Q: The target is an antitoxin Xre-like helix-turn-helix domain-containing protein from Cellvibrio: MSLLAATIKQQSSSAFTPEHARAALQWLHKMSGADYWNLAVEEQAELLGGIPKRTYHEWKRRALAGEAVELSRDTLERLSLLLGIAKALQIIAPAERAELAYRWFTTPNQNPVFQGLSPKDYAIARGSIEALYTVRRYYDAARG

The starting nanobody, numbered sequentially along its chain, is: EVQLVESGGGLVQAGGSLRLSCVASGISILILDLAWYRQPPGNERDWVATIDWDGTKYADSVKGRFTVSRDNAKNTLYLQMNSLEPEDTATYYCWDNLFLIWGQGTLVTVSS

Co-folded model of the target and the binder:
């Protein structure tokens, strides 16, 4: 396969359309639920580049209403990275324990690169898009 | 809430064709990681086909006979099944790998 390889190829060759931006925000909203990544609104906004809470709420409102949302290149790239991370985790997780993929993103990781943090908390603490690339590359390597 | 609803199953003679639909609600199909599975009577679910933004993949048993496609305006995934064989008899399910959501299934019966 790989869904991971497809995602990387897509990121390097084209930008998201407004329709893709809306869909990605809907996806992040659902993924942030208690059964998945369980992300507070503040954490979601931080992963997207420290977006003001009021701005982020408006983006989500528009996306959930099916309206177009204009996002910066940095925000779109962060959304693409987060989606790629989620897909990579599902590839790595045992088929019979697919829900483990959700925990691995938010549970402290023993690899020294994360400095005792979960990949999520590492990315938030660093704040940079490079931190998201570090998480993504880690899971790319973990595939084997 | 995200839901997947299959339809289009039925009784068809061997050699015939059938088109299944999977309508997604609560999220755009553009971003989902979708697949078709099938469960023959008394057996486990078997993977049939997957679609993502890089393309499609098919189980060897259905290659050349089944085609996956999507209609973004209708938020719908399709499975076009041609040259159906009795071995294709199963309940067909739509599956999203990102949220681990199954549809309710639609029964396809292929008679000889």
């Amino acid at each position: 396969m790989s869904l991971l390889a497809a995602t990387i190829k897509q990121q390097s060759s084209s930008a998201f359309t407004p329709e893709h931006a809306r869909a990605a925000l809907q996806w992040l909203h659902k993924m942030s639920g208690a059964d998945y990544w369980n992300l507070a609104v503040e954490e979601q906004a931080e992963l997207l580049g420290g977006i003001p809470k009021r701005t982020y709420h408006e983006w989500k409102r528009r996306a959930l209403a099916g309206e177009a949302v204009e996002l910066s290149r940095d925000t779109l790239e962060r959304l693409s990275l987060l989606l790629g991370i989620a897909k990579a985790l599902q590839i790595i997780a045992p088929a019979e324990r697919a829900e483990l993929a959700y925990r691995w993103f938010t549970t402290p990781n023993q690899n020294p690169v994360f400095q005792g943090l979960s990949p999520k908390d590492y990315a938030i603490a660093r704040g940079s898009i490079e931190a998201l690339y570090t998480v993504r590359r880690y899971y790319d390597a973990a595939r084997g | 809430e995200v839901q997947l609803v299959e339809s289009g199953g039925g009784l068809v003679q061997a050699g015939g064709s059938l088109r299944l639909s999977c309508v997604a609600s609560g999220i755009s199909i553009l971003i989902l990681d979708l697949a078709w599975y099938r469960q023959p009577p008394g057996n486990e679910r078997d993977w049939v086909a997957t679609i993502d933004w890089d393309g499609t993949k098919y189980a060897d048993s259905v290659k050349g006979r089944f085609t996956v496609s999507r209609d973004n305006a209708k938020n719908t995934l399709y499975l076009q099944m041609n040259s159906l064989e009795p071995e294709d008899t199963a309940t067909y399910y739509c599956w999203d790998n990102l949220f681990l959501i199954w549809g309710q299934g639609t029964l396809v019966t292929v008679s000889s």

A: Structures and binding effects alike are computed by a model rather than measured.

Q: Does the binder mutation D52E improve predicted binding, or is it a liability?

A: It improves predicted binding, and this design becomes the parent. In CDR2, D52 rests against target L3, whereas the longer E52 has no steady partner. The benefit may be indirect, arising in CDR1: binder I31 gains a backbone hydrogen bond to target K87, and binder D33 settles against that lysine, pairing opposite charges in a salt bridge.

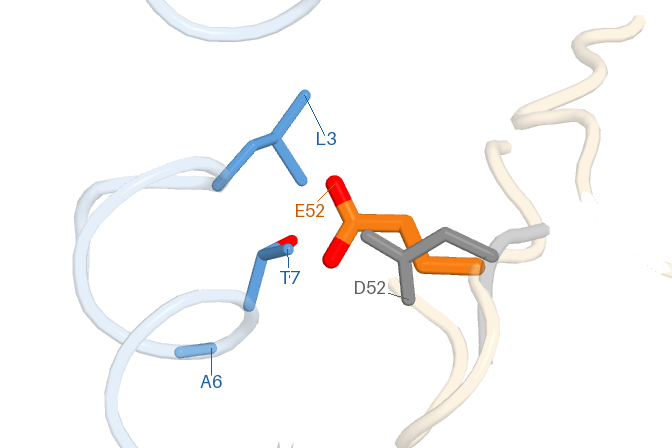
D52E near target L3, A6 and T7, with the old side chain gray, the new one orange and target residues blue. These views use one predicted model apiece and draw its polar contacts as dashes; the text counts only contacts that most of the models share.

Q: With E52D, D54S and L100K together, would the binder be expected to hold on more firmly?

A: No, far less firmly, so the parent stays. In CDR3, L100 lies against target A98, E99 and Y102; lysine trades that packing for a hydrogen bond to target Q90. In CDR2, D52 only grazes the target, and S54 loses a faint contact with target T7. The binder shifts, and its I31 loses the bond to target K87. No single mutation can be blamed.

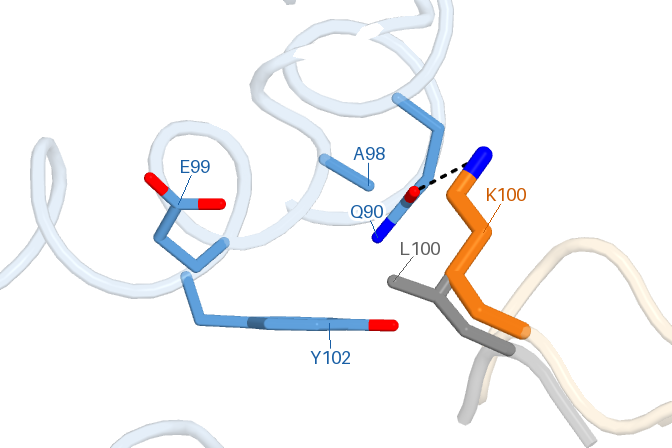
L100K beside target Q90, A98, E99 and Y102.

Q: True or false: compared with the parent, S28P changes predicted binding very little.

A: False; predicted binding deteriorates sharply. In CDR1, S28 sits against target A23 and hydrogen-bonds through its backbone to target Q26. Proline restricts the backbone and lacks an amide hydrogen, which may disrupt this arrangement, though the variant cannot be placed reliably on the target.

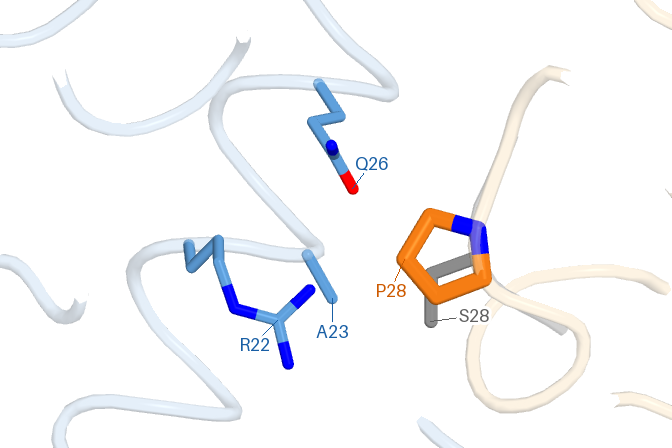
S28P beside target R22, A23 and Q26.

Q: Does combining E52D, L98I and L100K help, or is it a liability?

A: It's a predicted liability. In CDR3, I98 keeps the backbone hydrogen bond to target Y102 and adds one to Q90, but loses leucine's packing on target A86 and K87. Binder K100 and D52 only brush the target, the pose moves, and binder I31 loses its bond to K87. Reduced CDR3 packing is plausibly responsible, but the mutations are not separated.

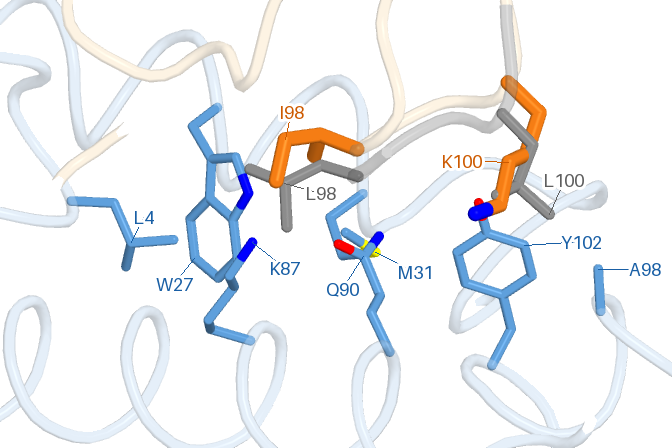
L98I and L100K among target residues including K87, Q90, A98 and Y102.

Q: Would I31H give the binder a firmer grip?

A: No, a far weaker one is predicted. In CDR1, I31 nestles against target A23, W27 and L83 while its backbone bonds to K87. The histidine variant has no dependable placement, and its polar ring probably suits that hydrophobic patch poorly.

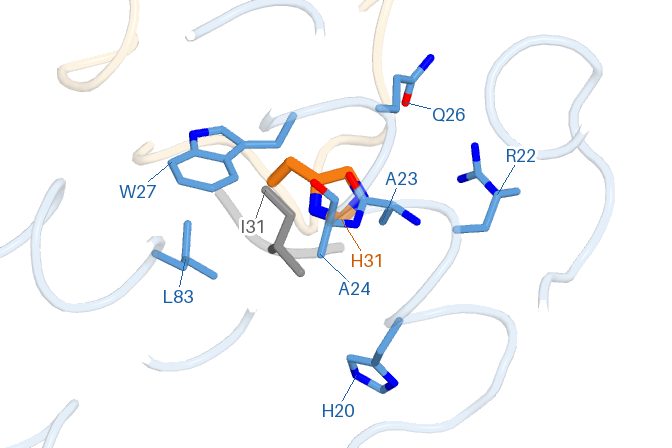
I31H laid onto the parent's pose, near target A23, W27 and L83.

Q: True or false: L30V makes little difference.

A: False; modelled binding deteriorates greatly. In CDR1, L30 lies across target E19, H20 and A23. Valine is shorter and branches nearer the backbone, so it may not reach that helical surface, but its complex is too uncertain to show this.

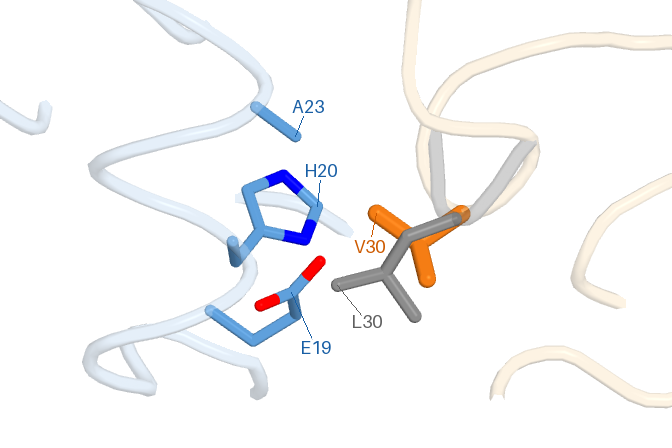
L30V beside target E19, H20 and A23.

Q: Is L30I an improvement or a liability?

A: A predicted liability, though milder than valine. Of leucine's three target partners, isoleucine keeps only H20. New contacts appear, including a backbone hydrogen bond from binder G26 to target K30, but binder S28 comes off target A23 and binder L100 off target E99. Since the two side chains are isomers, shape appears to matter.

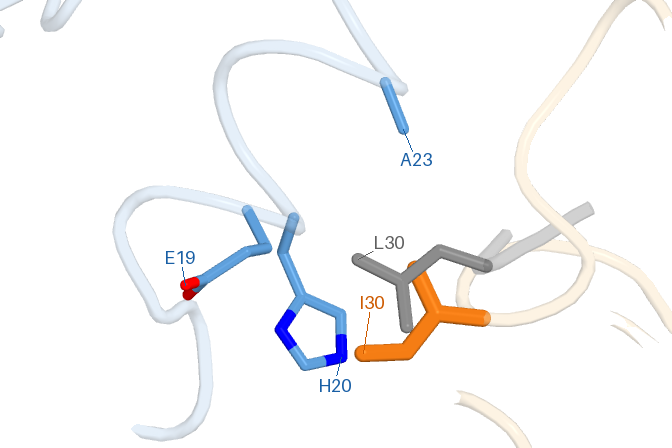
L30I beside target E19, H20 and A23.

Q: With E52L, would the binder hold on more firmly?

A: No, far less firmly in the prediction. Neither side chain at this CDR2 position contacts the target steadily, yet the binder shifts and its W53 leaves target Q11. The contacts do not explain so large a loss.

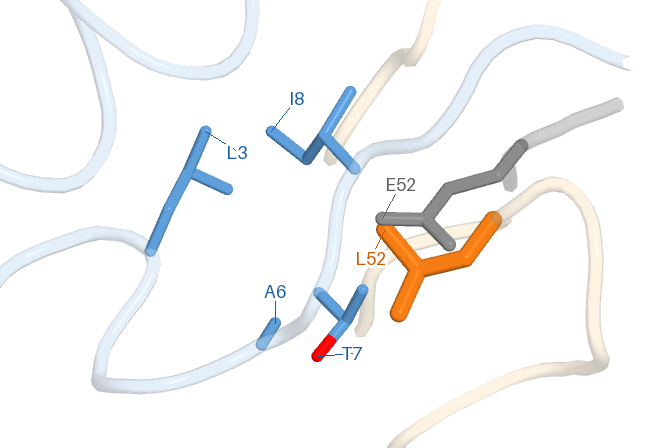
E52L near target L3, A6, T7 and I8.

Q: True or false: G26E, F99W and L100P together leave binding much as it is.

A: False; computed binding is much worse, with no trustworthy pose. In the parent, G26 in CDR1 skims target Q26 and K30. In CDR3, F99 fits against target W27, K30, M31 and Y36, and L100 against target A98, E99 and Y102. Added charge, extra bulk or a constrained backbone could each contribute.

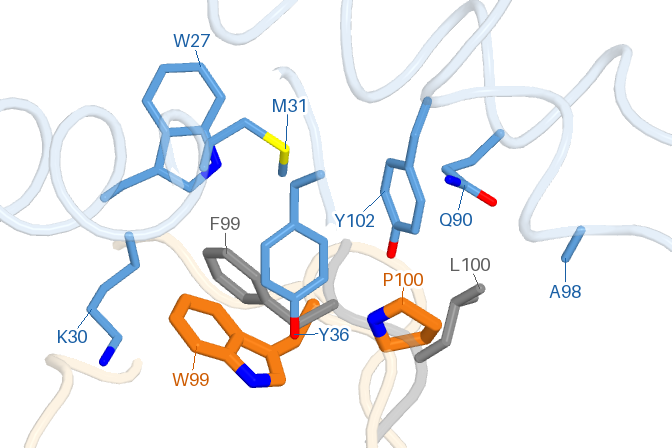
F99W and L100P laid onto the parent's pose, near target W27, Y36, A98 and Y102.

Q: Do D54N, K57G and L98V together improve binding, or harm it?

A: They are predicted to harm it badly, leaving the binder's placement uncertain. In the parent's CDR2, D54 hardly reaches target T7 and K57 has no steady partner, while its L98 packs against target A86 and K87. Shortening that leucine is one suspect, but glycine could also loosen CDR2.

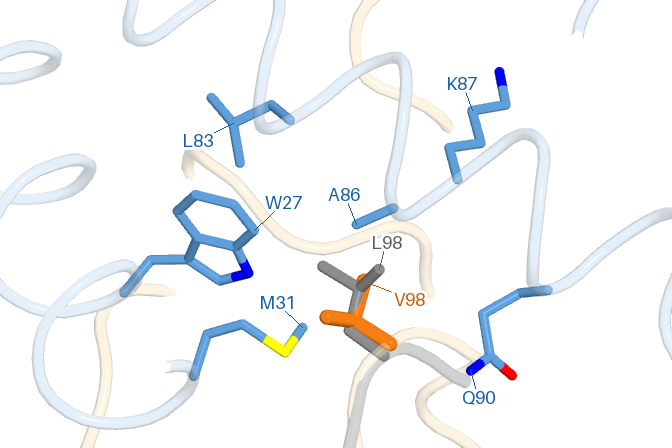
L98V among target residues including W27, A86, K87 and Q90.

Q: Would L30G make the binder hold tighter?

A: No, the expected hold is far weaker, and no convincing pose emerges. Glycine removes the side chain that covers target E19, H20 and A23, and may also make CDR1 too flexible.

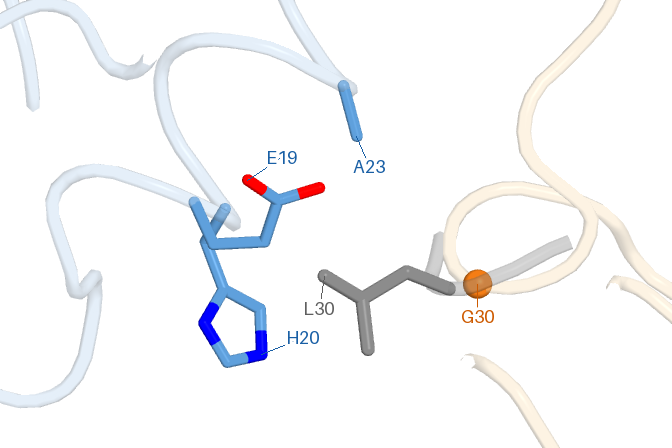
L30G laid onto the parent's pose, beside target E19, H20 and A23.

Q: True or false: F99W alone has little effect.

A: False; predicted binding deteriorates. Tryptophan meets the same target residues as phenylalanine: W27, K30, M31 and Y36. Its neighbors gain some packing, but binder L98 loses its backbone hydrogen bond to target Y102, and binder S28 and L100 lose target A23 and E99, respectively. The larger ring may fit only by disturbing its surroundings.

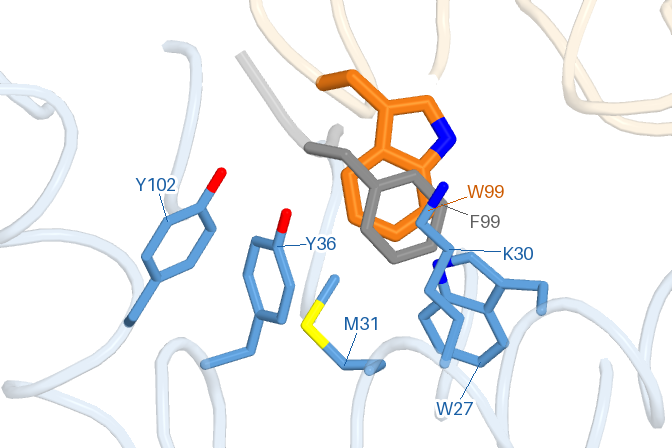
F99W beside target W27, K30, M31, Y36 and Y102.

Q: Does the combination W53S, N97K and F99L improve binding, or is it a liability?

A: It improves predicted binding, and all three join E52 in the new parent. Binder L99 gives up target M31 but keeps W27, K30 and Y36, adding backbone hydrogen bonds to Y36 and Y102. Binder L98 gains target W27, while binder L100 loses target E99. In CDR2, S53 abandons tryptophan's packing on target Q11, F16 and L83; in CDR3, K97 makes only glancing contact, as asparagine does. The smaller leucine may let the CDR3 backbone settle better, but this trial cannot credit any one mutation.

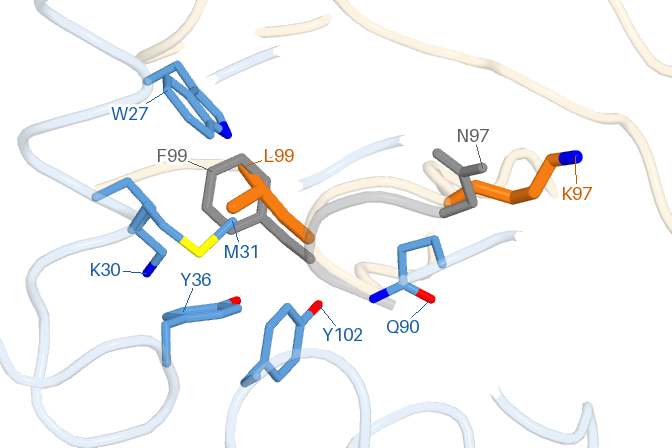
F99L and N97K near target W27, K30, Y36, Q90 and Y102.

Q: With S28V, D33W and L98W, would this parent hold on more firmly?

A: No, far less firmly by prediction, and the variant has no reliable pose. Binder D33 can no longer form its salt bridge to target K87 once it is tryptophan. A bulky ring replacing binder L98 may crowd target W27, A86 and K87, and valine could disturb CDR1 near target A23 and Q26. Their separate effects are unknown.

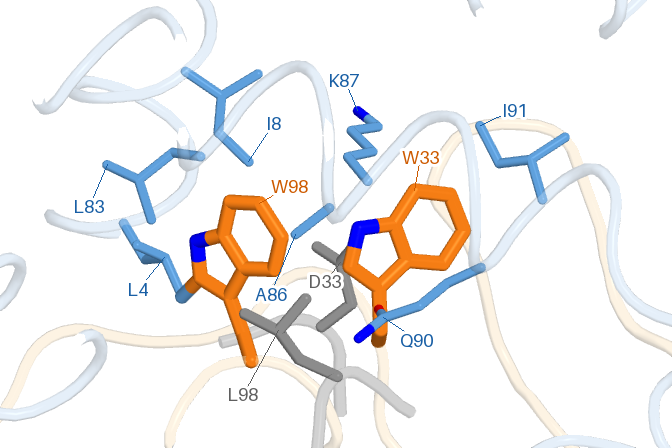
L98W and D33W near target L83, A86, K87 and Q90.

Q: True or false: L30M changes binding very little.

A: True; predicted binding is about the same, and the parent keeps leucine. Methionine retains target E19 and H20, though not A23. Its long, flexible, nonpolar chain seems a reasonable stand-in, perhaps because, like leucine, it does not branch next to the backbone.

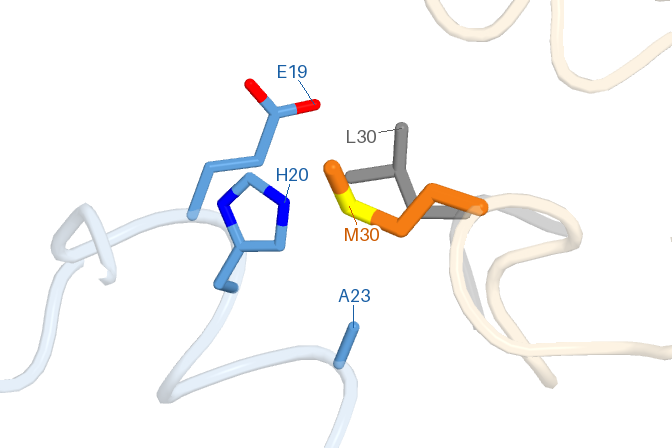
L30M beside target E19, H20 and A23.

Q: Does L30K help the binder, or is it a liability?

A: It's a severe predicted liability. Lysine might seem a good partner for target E19, but the variant cannot be positioned with confidence. Since methionine is tolerated, the surface formed by target E19, H20 and A23 appears to need nonpolar character as well as reach.

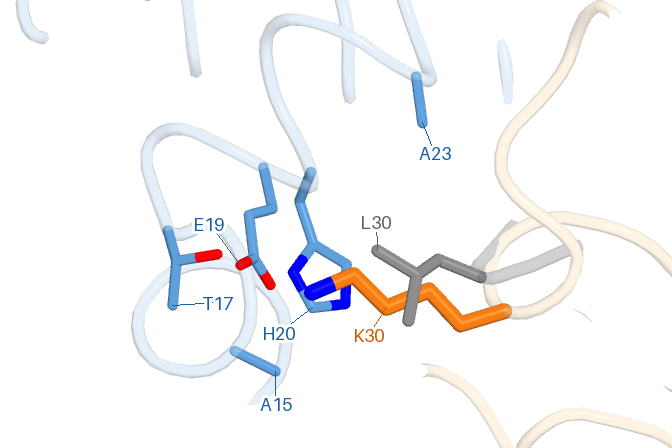
L30K laid onto the parent's pose, near target E19, H20 and A23.

Q: Would L99Q strengthen the binder's hold?

A: No, the modelled hold is far weaker, and the pose is uncertain. Glutamine is close to leucine in size, but its polar amide is probably a poor match for target W27, Y36 and the hydrocarbon stem of K30.

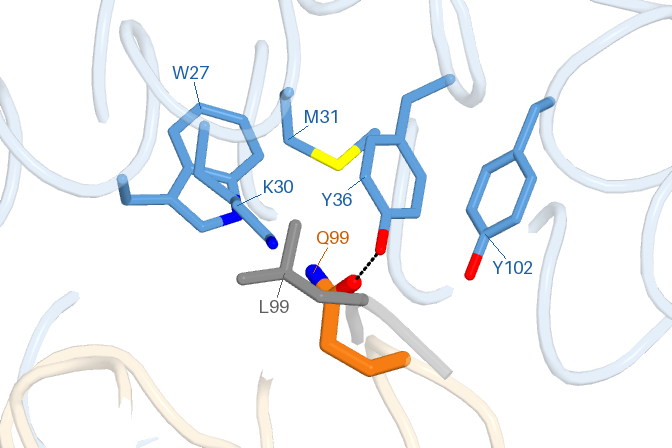
L99Q beside target W27, K30, M31, Y36 and Y102.

Q: Which design comes out best overall?

A: The one carrying D52E, W53S, N97K and F99L. Its predicted binding is far better than the starting design's, with moderate confidence in the modelled interface.

Its sequence is: EVQLVESGGGLVQAGGSLRLSCVASGISILILDLAWYRQPPGNERDWVATIESDGTKYADSVKGRFTVSRDNAKNTLYLQMNSLEPEDTATYYCWDKLLLIWGQGTLVTVSS

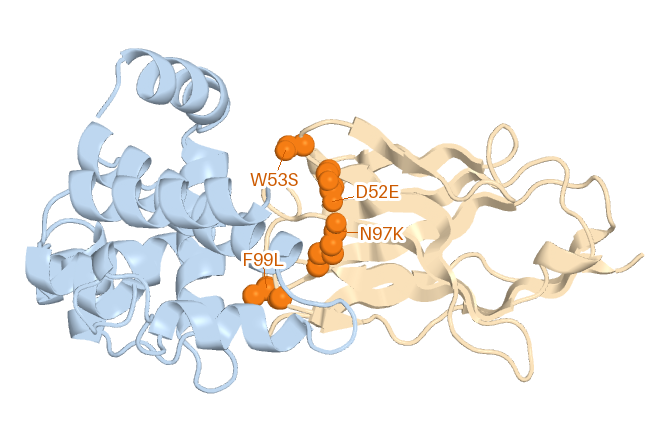
The final complex, with the target pale blue, the binder pale orange and side chains that differ from the start as orange spheres.

Q: What does this target want from a binder?

A: The predictions favor an interface carried by CDR1 and CDR3, mostly against the target's helices. In CDR1, they favor serine at 28 by target A23 and Q26, leucine or methionine at 30 over target E19 and H20, and isoleucine at 31 on target A23, W27 and L83. Binder I27 also covers target W27, while acidic binder D33 pairs with target K87.

In CDR3, they favor medium-sized hydrophobic side chains: L98 against target W27, A86 and K87, L99 against target W27, K30 and Y36, and L100 against target A98 and Y102. Backbone hydrogen bonds to the two tyrosines complete that fit. In CDR2, glutamate is preferred at 52 despite having no steady contact.

The predictions disfavor proline at binder position 28; glycine, lysine or beta-branched residues at 30; histidine at 31; leucine at 52; and tryptophan or glutamine at 99. Replacements at 33, 98 and 100 fare poorly too, but appear only alongside other mutations, so those warnings are less certain.